The target is uL22, a bacterial protein of the large ribosomal subunit. The site in question is a mostly helical surface where leucines, valines and a tyrosine lie among charged side chains, with loops nearby that are rich in arginine and lysine.

Target sequence: MEGKAISRYVRSSPRRARLVADLVRGLPVEEAYAVLQYCRKRAATPVLKTLRSAVSNALSSAGTLQLRVEDLRIAELRIDEGPSLKRFRAMSMGRVGRVRRRTSHITVVVTSATGRV

The starting design is a 94-residue minibinder: SEREEKIEKLREIIEEVERRGEITSEDLREIVRLFASLNFPSKAKEFKRILDEALELDEEDEENPRRRERKRKSIIRKLRKLFDEIFEEYRRNQ

Backbone model:
């Protein structure tokens, strides 16, 4: 049984998101929740949100199978680079004040540990 | 005894990180997993601050290598001090 969620155009750089993703990739979901509570202030928030959505999707798909959060593990956690937001500071005559805001796409897939699909 | 094994593993990781003078993403992953599993509520705030600093460290590689190195040494020192305190508390409560 699988649950998948994707968060697109997240305003966190792929580098930051990958650091958080590396902390939890492959873990049982409950361990991942415990780890992420120590990382919630930064790039962890969108990773956690995407994980919760994937878990919710898996539980909804289980129907009468009595699937529980404790049965789930992270099967895939991928950070893809999204478009960069390019901005110019139009009021800074004679000085280039360019700000690049990187975005990320976060993909989470959770699966049951029992192997029931 | 499982708790003792986790505490000893955590001690070994911290000592190796200090000896190498480097902290990898794999080191951080294992440290966070062990800390979360062992659950030290009195130290949770301080650990969270250190972890936030460690995650920010990679951002600074692109801008200032000397500042990055100073921050790395500071993070490792803070981790060692934090976990020395944890190990002292654990020993007292045996």
């Amino acid at each position: 049984m699988e649950g998948k969620a994707i968060s697109r155009y997240v305003r966190s750089s792929p580098r930051r998101a990958r650091l958080v993703a590396d902390l939890v990739r492959g873990l049982p979901v409950e361990e991942a929740y415990a780890v992420l509570q120590y990382c919630r202030k930064r790039a962890a928030t969108p990773v956690l949100k995407t994980l919760r959505s994937a878990v919710s999707n898996a539980l909804s798909s289980a129907g009468t199978l009595q699937l529980r959060v404790e049965d789930l593990r992270i099967a895939e956690l991928r950070i893809d680079e999204g478009p960069s937001l390019k901005r110019f500071r139009a009021m800074s005559m004679g000085r280039v004040g360019r700000v690049r805001r990187r975005t990320s796409h976060i993909t989470v897939v959770v699966t049951s540990a029992t192997g029931r699909v | 005894s499982e708790r003792e094994e986790k505490i000893e593993k955590l001690r070994e990781i911290i000592e190796e990180v200090e000896r190498r003078g480097e902290i990898t993403s794999e080191d951080l992953r294992e440290i966070v997993r062990l800390f979360a599993s062992l659950n030290f509520p009195s130290k949770a705030k301080e650990f969270k601050r250190i972890l936030d600093e460690a995650l920010e460290l990679d951002e600074e590689d692109e801008e200032n290598p000397r500042r990055r190195e100073r921050k790395r040494k500071s993070i490792i020192r803070k981790l060692r001090k934090l976990f020395d305190e944890i190990f002292e508390e654990y020993r007292r409560n045996q």

All structures and binding outcomes here are computed rather than measured, so they may be mistaken. Each candidate makes one replacement in the binder and is compared with the parent sequence, the best design up to that point.

## Candidate 1: F35L

What is the predicted verdict on F35L, in the binder's second helix?

Result: Strongly detrimental. F35 rests against the target's Y38, and with leucine there the binder has no reliable modelled placement. Leucine's shape may fit this spot poorly, though there are no new contacts to check that against. F35 stays.

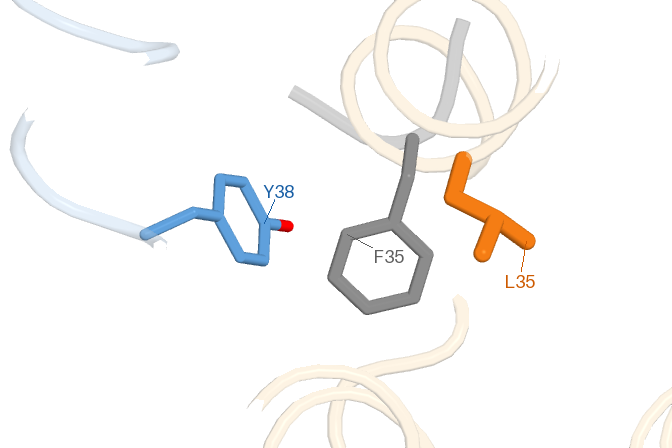
F35L beside the target's Y38, with the old side chain in gray, the new one in orange and the target in blue. Throughout, dashed lines are the polar contacts of just the one model drawn; only those that persist from model to model count as bonds in the text.

## Candidate 2: S25I

Would S25I, also in helix 2, tighten or loosen the modelled grip on the target?

Result: Tighten it. Serine has no lasting contact with the target, whereas isoleucine settles against the target's L23, and covering that hydrophobic side chain plausibly explains the gain. The binder's R29 also picks up contacts with target L23 and L27, and its D52 gains a backbone hydrogen bond to target K41, while its E62 loses a salt bridge to target R15. S25I joins the parent sequence.

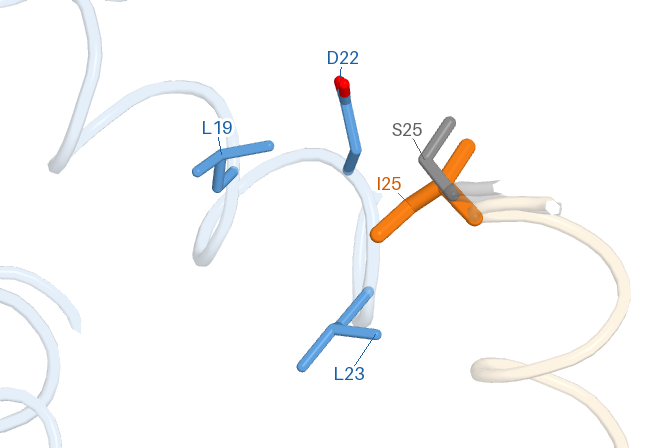
S25I with the target's L19, D22 and L23.

## Candidate 3: L28A

Is L28A, in helix 2, expected to enhance or reduce affinity?

Result: Expected to reduce it sharply. Leucine and alanine both only graze the target's L23, but other contacts shift. Those just gained by binder R29 and D52 disappear, while binder L55 and E56 reach target L19 and R40, respectively. Alanine may be too small to support the binder's own packing here. The parent keeps L28.

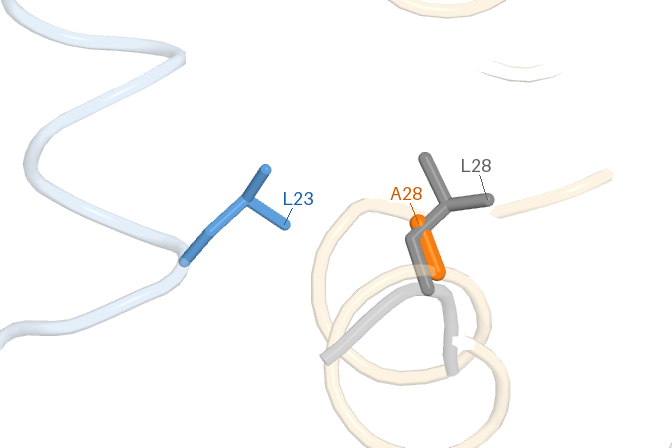
L28A near the target's L23.

## Candidate 4: D52Y

What is the computed verdict on D52Y, in helix 3?

Result: Detrimental, by a wide margin. D52 lies against the target's K41 and hydrogen bonds to it through the binder's backbone. The tyrosine version yields no dependable bound structure. A small acidic side chain probably suits this positively charged loop better than a bulky neutral ring, and D52 is retained.

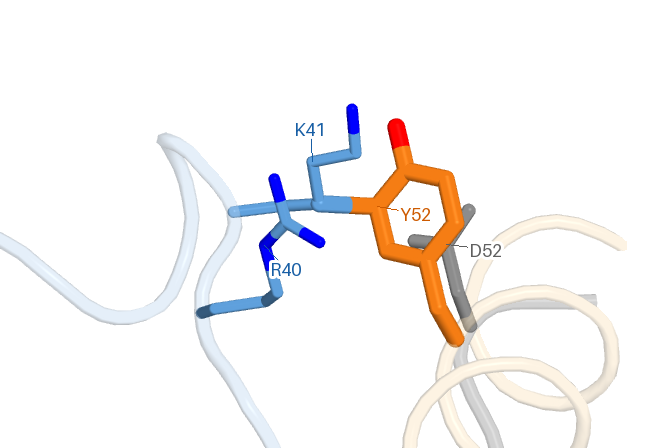
D52Y with the target's R40 and K41.

## Candidate 5: F35V

Would F35V, in helix 2, tighten or loosen the predicted grip?

Result: Neither, likely. Valine meets the target's Y38 as phenylalanine does, although some contacts elsewhere drop away, including the hydrogen bond from binder D52 to target K41. An aromatic ring therefore seems optional here. The contacts don't explain why valine passes when leucine, tried on an earlier parent, fails. The parent sequence is unchanged.

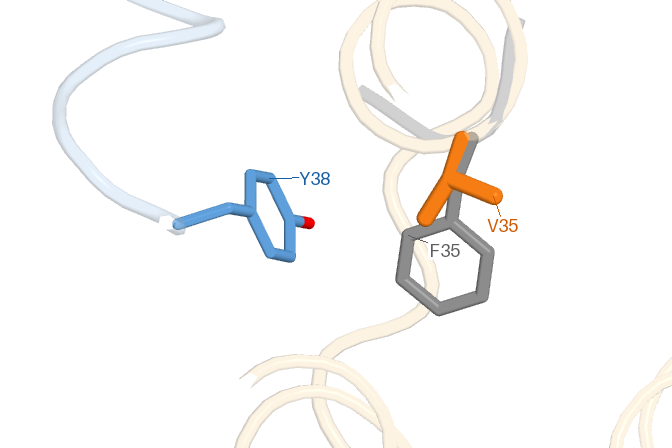
F35V beside the target's Y38.

## Candidate 6: R29S

Is R29S, in helix 2, expected to be affinity-enhancing or affinity-reducing?

Result: Expected to be strongly reducing. R29 hydrogen bonds to the target backbone at D22, L23 and R25, and lies along target L23 and L27. Serine keeps only the interactions with L23, and binder A36 also loses touch with target A34. Arginine's reach and its spread of hydrogen bond donors appear to let it span backbone that serine cannot. R29 stays.

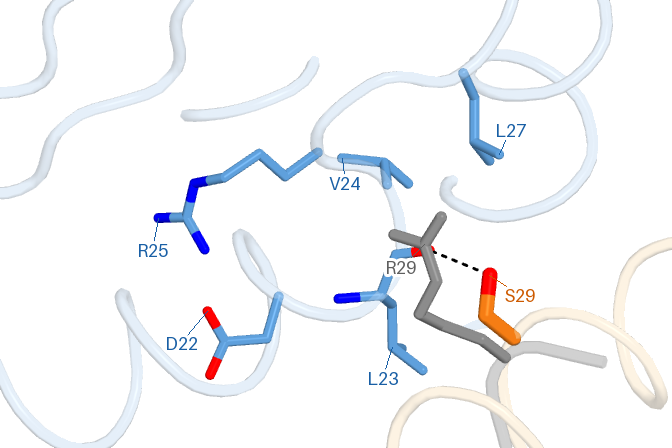
R29S with the target's D22, L23, V24, R25 and L27.

## Candidate 7: R49S

What verdict does the prediction give R49S, in helix 3?

Result: Neutral. Neither arginine nor serine engages the target consistently, and the other contacts hold. The same replacement that is so costly at position 29 goes unnoticed here, presumably because this arginine has no interface job to lose. It is not carried forward.

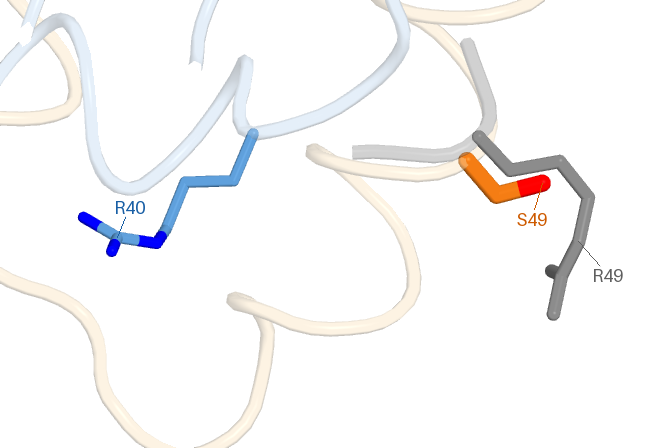
R49S near the target's R40.

## Candidate 8: K48L

Would K48L, in helix 3, strengthen or weaken the computed hold on the target?

Result: Weaken it greatly. K48 sits against the target's Y38 and R40, and the leucine candidate finds no convincing way to dock. Lysine offers a long, flexible hydrocarbon stem with a charged tip, and a shorter, branched side chain may be a poor substitute. The parent keeps lysine.

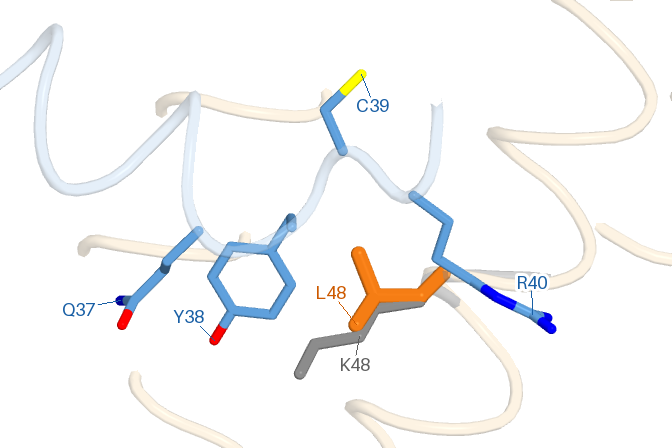
K48L laid onto the parent's pose, with the target's Q37, Y38, C39 and R40.

## Candidate 9: K48I

Is K48I, at the same position, expected to raise or lower affinity?

Result: Expected to lower it a great deal. Isoleucine still touches the target's Y38 and R40, and the only loss is between binder R29 and target L27. That hardly accounts for so large a drop, which suggests that lysine's charge or flexibility matters beyond simple contact. The replacement is dropped.

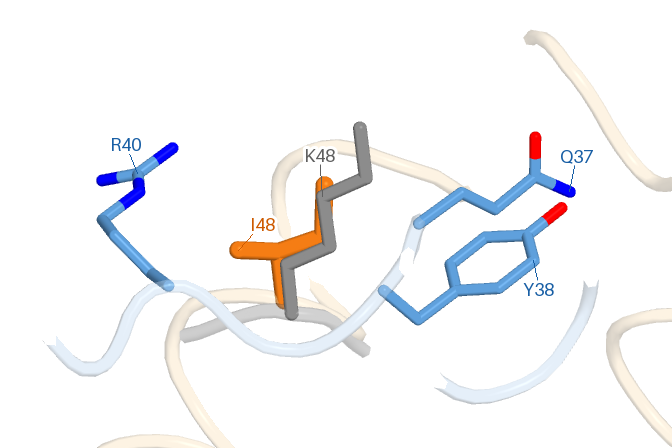
K48I with the target's Q37, Y38 and R40.

## Candidate 10: K48W

And the predicted verdict on K48W, which puts a large aromatic side chain there?

Result: Severely detrimental. Where lysine nestles against the target's Y38 and R40, tryptophan leaves no trustworthy model of the complex. Hydrophobic replacements of different sizes and shapes all fare badly, so the position seems to favor lysine's slender, charged side chain. K48 remains.

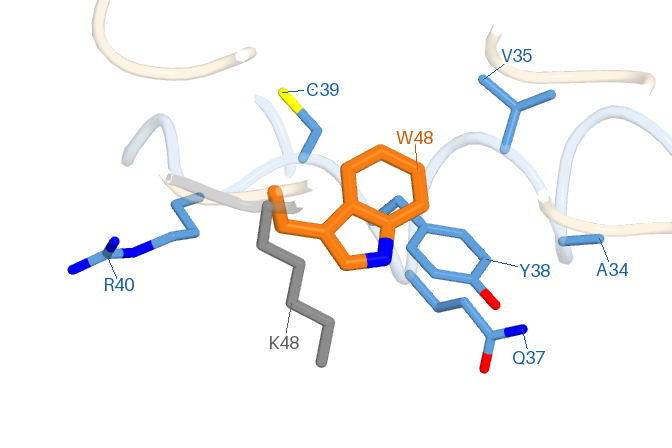
K48W laid onto the parent's pose, with the target's A34, V35, Q37, Y38, C39 and R40.

## Candidate 11: D58L

Would D58L, late in helix 3, tighten or loosen the predicted grip?

Result: Tighten it. In the parent, aspartate leans on the target's L19, pairing a charge with a greasy surface. Leucine keeps that contact and makes a backbone hydrogen bond to target R15. Binder I25 now reaches target L19 too, while binder E59 leaves it. A better hydrophobic match around L19 is the likely benefit. D58L joins S25I in the parent sequence.

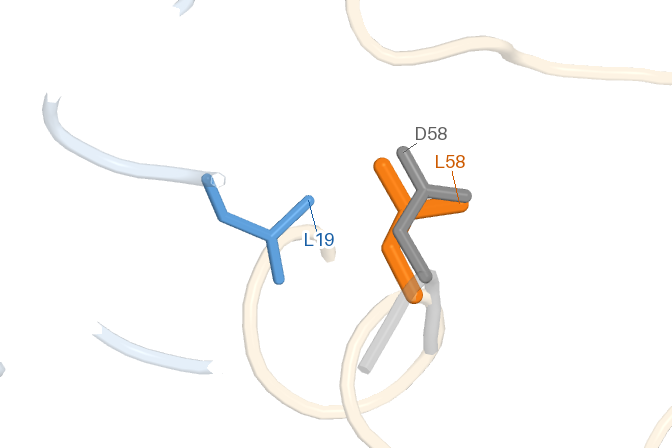
D58L beside the target's L19.

## Candidate 12: K45E

Is K45E, a charge reversal in helix 3, expected to enhance or reduce affinity?

Result: Expected to do neither. Position 45 makes no persistent contact with the target in either form. A salt bridge appears between binder D52 and target R40, but an added contact need not mean a better design overall. The parent keeps K45.

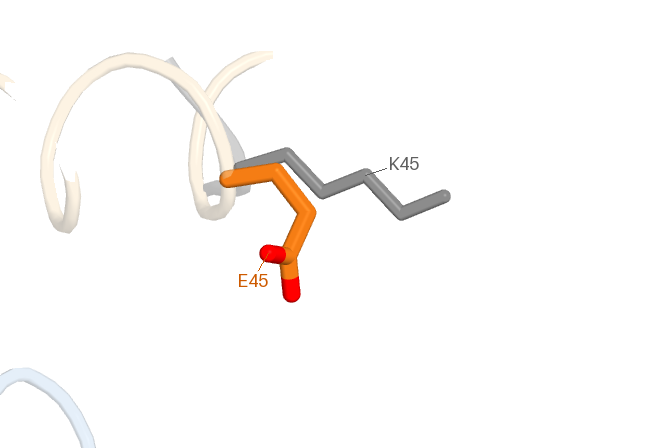
K45E, with no target residue close enough to be drawn.

## Candidate 13: F83Y

What is the modelled verdict on F83Y, in helix 4?

Result: Neutral. Neither ring has a stable contact with the target, and the interface is unchanged. The binder seems to accommodate the extra hydroxyl group without profiting from it, and F83 stays.

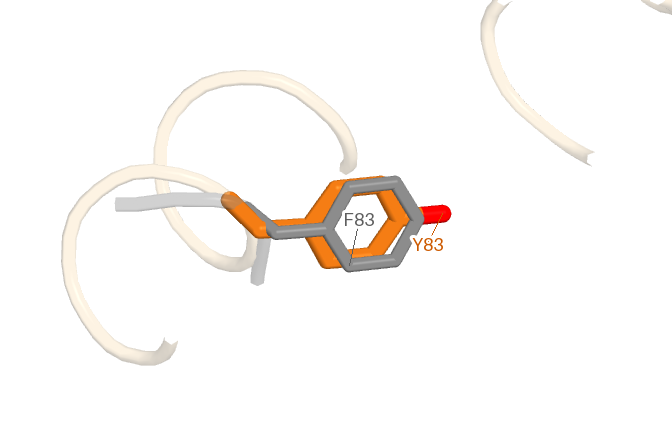
F83Y, with no target residue near enough to show.

## Candidate 14: R33Y

Would R33Y, in helix 2, tighten or loosen the computed grip?

Result: Loosen it. R33 lies against the target's L27 and E31 and forms a salt bridge with E31. Tyrosine preserves the packing but offers a hydrogen bond in place of the salt bridge. Losing the pairing of opposite charges is the probable cost, and arginine is kept.

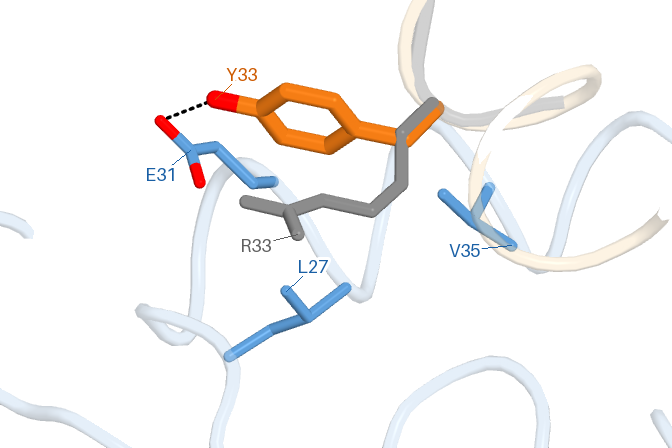
R33Y with the target's L27, E31 and V35.

## Candidate 15: L28V

Is L28V, in helix 2, expected to be affinity-enhancing or affinity-reducing?

Result: Expected to be neither. Like leucine, valine only brushes the target's L23. Binder E59 regains contact with target L19, and binder E60 loses a backbone hydrogen bond to target R15. Set beside L28A, this suggests that the position needs some hydrophobic bulk and that valine supplies enough. The parent sequence stands.

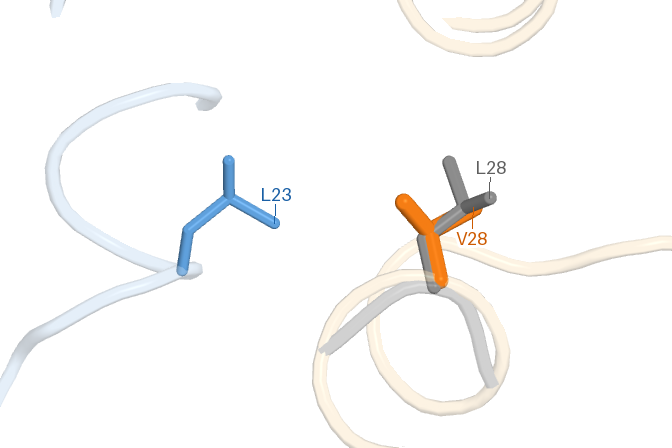
L28V near the target's L23.

## Candidate 16: L51M

What is the predicted verdict on L51M, in helix 3?

Result: Neutral. Leucine and methionine both press against the target's Y38, with no change elsewhere. They are similar in size and both hydrophobic, which probably lets either do the job. L51 is retained.

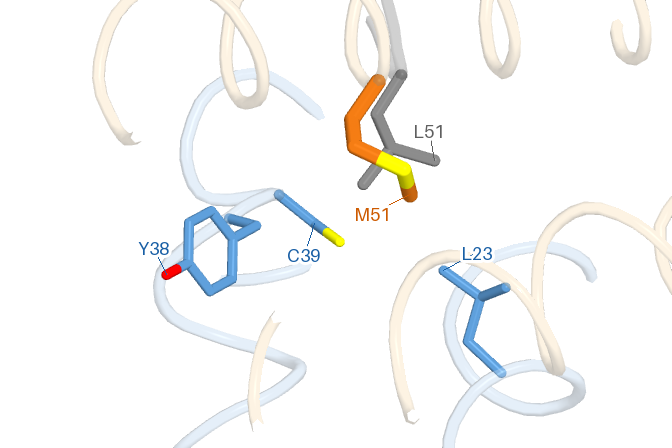
L51M with the target's L23, Y38 and C39.

## The final design

The best design carries S25I and D58L. It is predicted to be far better than the start, and its interface is modelled with confidence.

Final sequence: SEREEKIEKLREIIEEVERRGEITIEDLREIVRLFASLNFPSKAKEFKRILDEALELLEEDEENPRRRERKRKSIIRKLRKLFDEIFEEYRRNQ

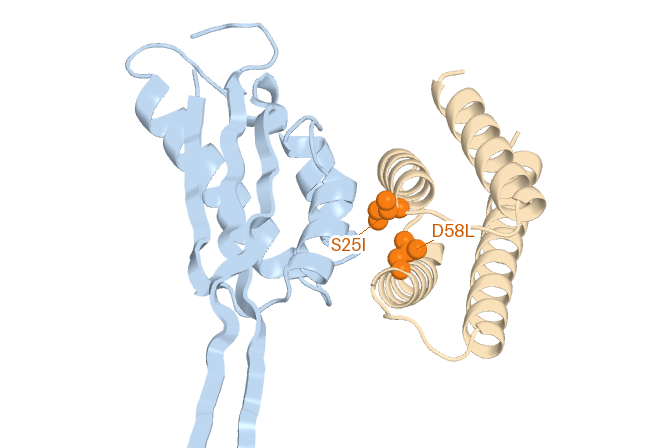
The whole final complex, with the target in pale blue, the binder in pale orange and the side chains changed by S25I and D58L as orange spheres.

## What uL22 wants from a binder

The predictions favor hydrophobic cover for the target's L19 and L23. Both improvements put an aliphatic side chain there in place of a polar or charged one, at binder positions 25 and 58. Another cluster surrounds the target's Y38, drawing on binder V32, F35, A36, F47, K48 and L51. Within it, valine is tolerated at 35 and methionine at 51, while lysine is preferred at 48 over everything tried.

Around these patches, the predictions favor arginine at binder position 29 to reach the target backbone, arginine at 33 to pair with target E31, and aspartate at 52 beside the target's basic loop. In the final model, binder E56, E59 and D61 also form salt bridges with target R42, R16 and R15, respectively, though no candidate tests them. The replacements tried at binder positions 45, 49 and 83 make little difference.

The changes to avoid in the binder, by these predictions, are serine at 29, tyrosine at 33 or 52, leucine at 35, and leucine, isoleucine or tryptophan at 48. Position 28 is best kept as leucine or valine, since shrinking it to alanine is predicted to be very costly even though it scarcely meets the target.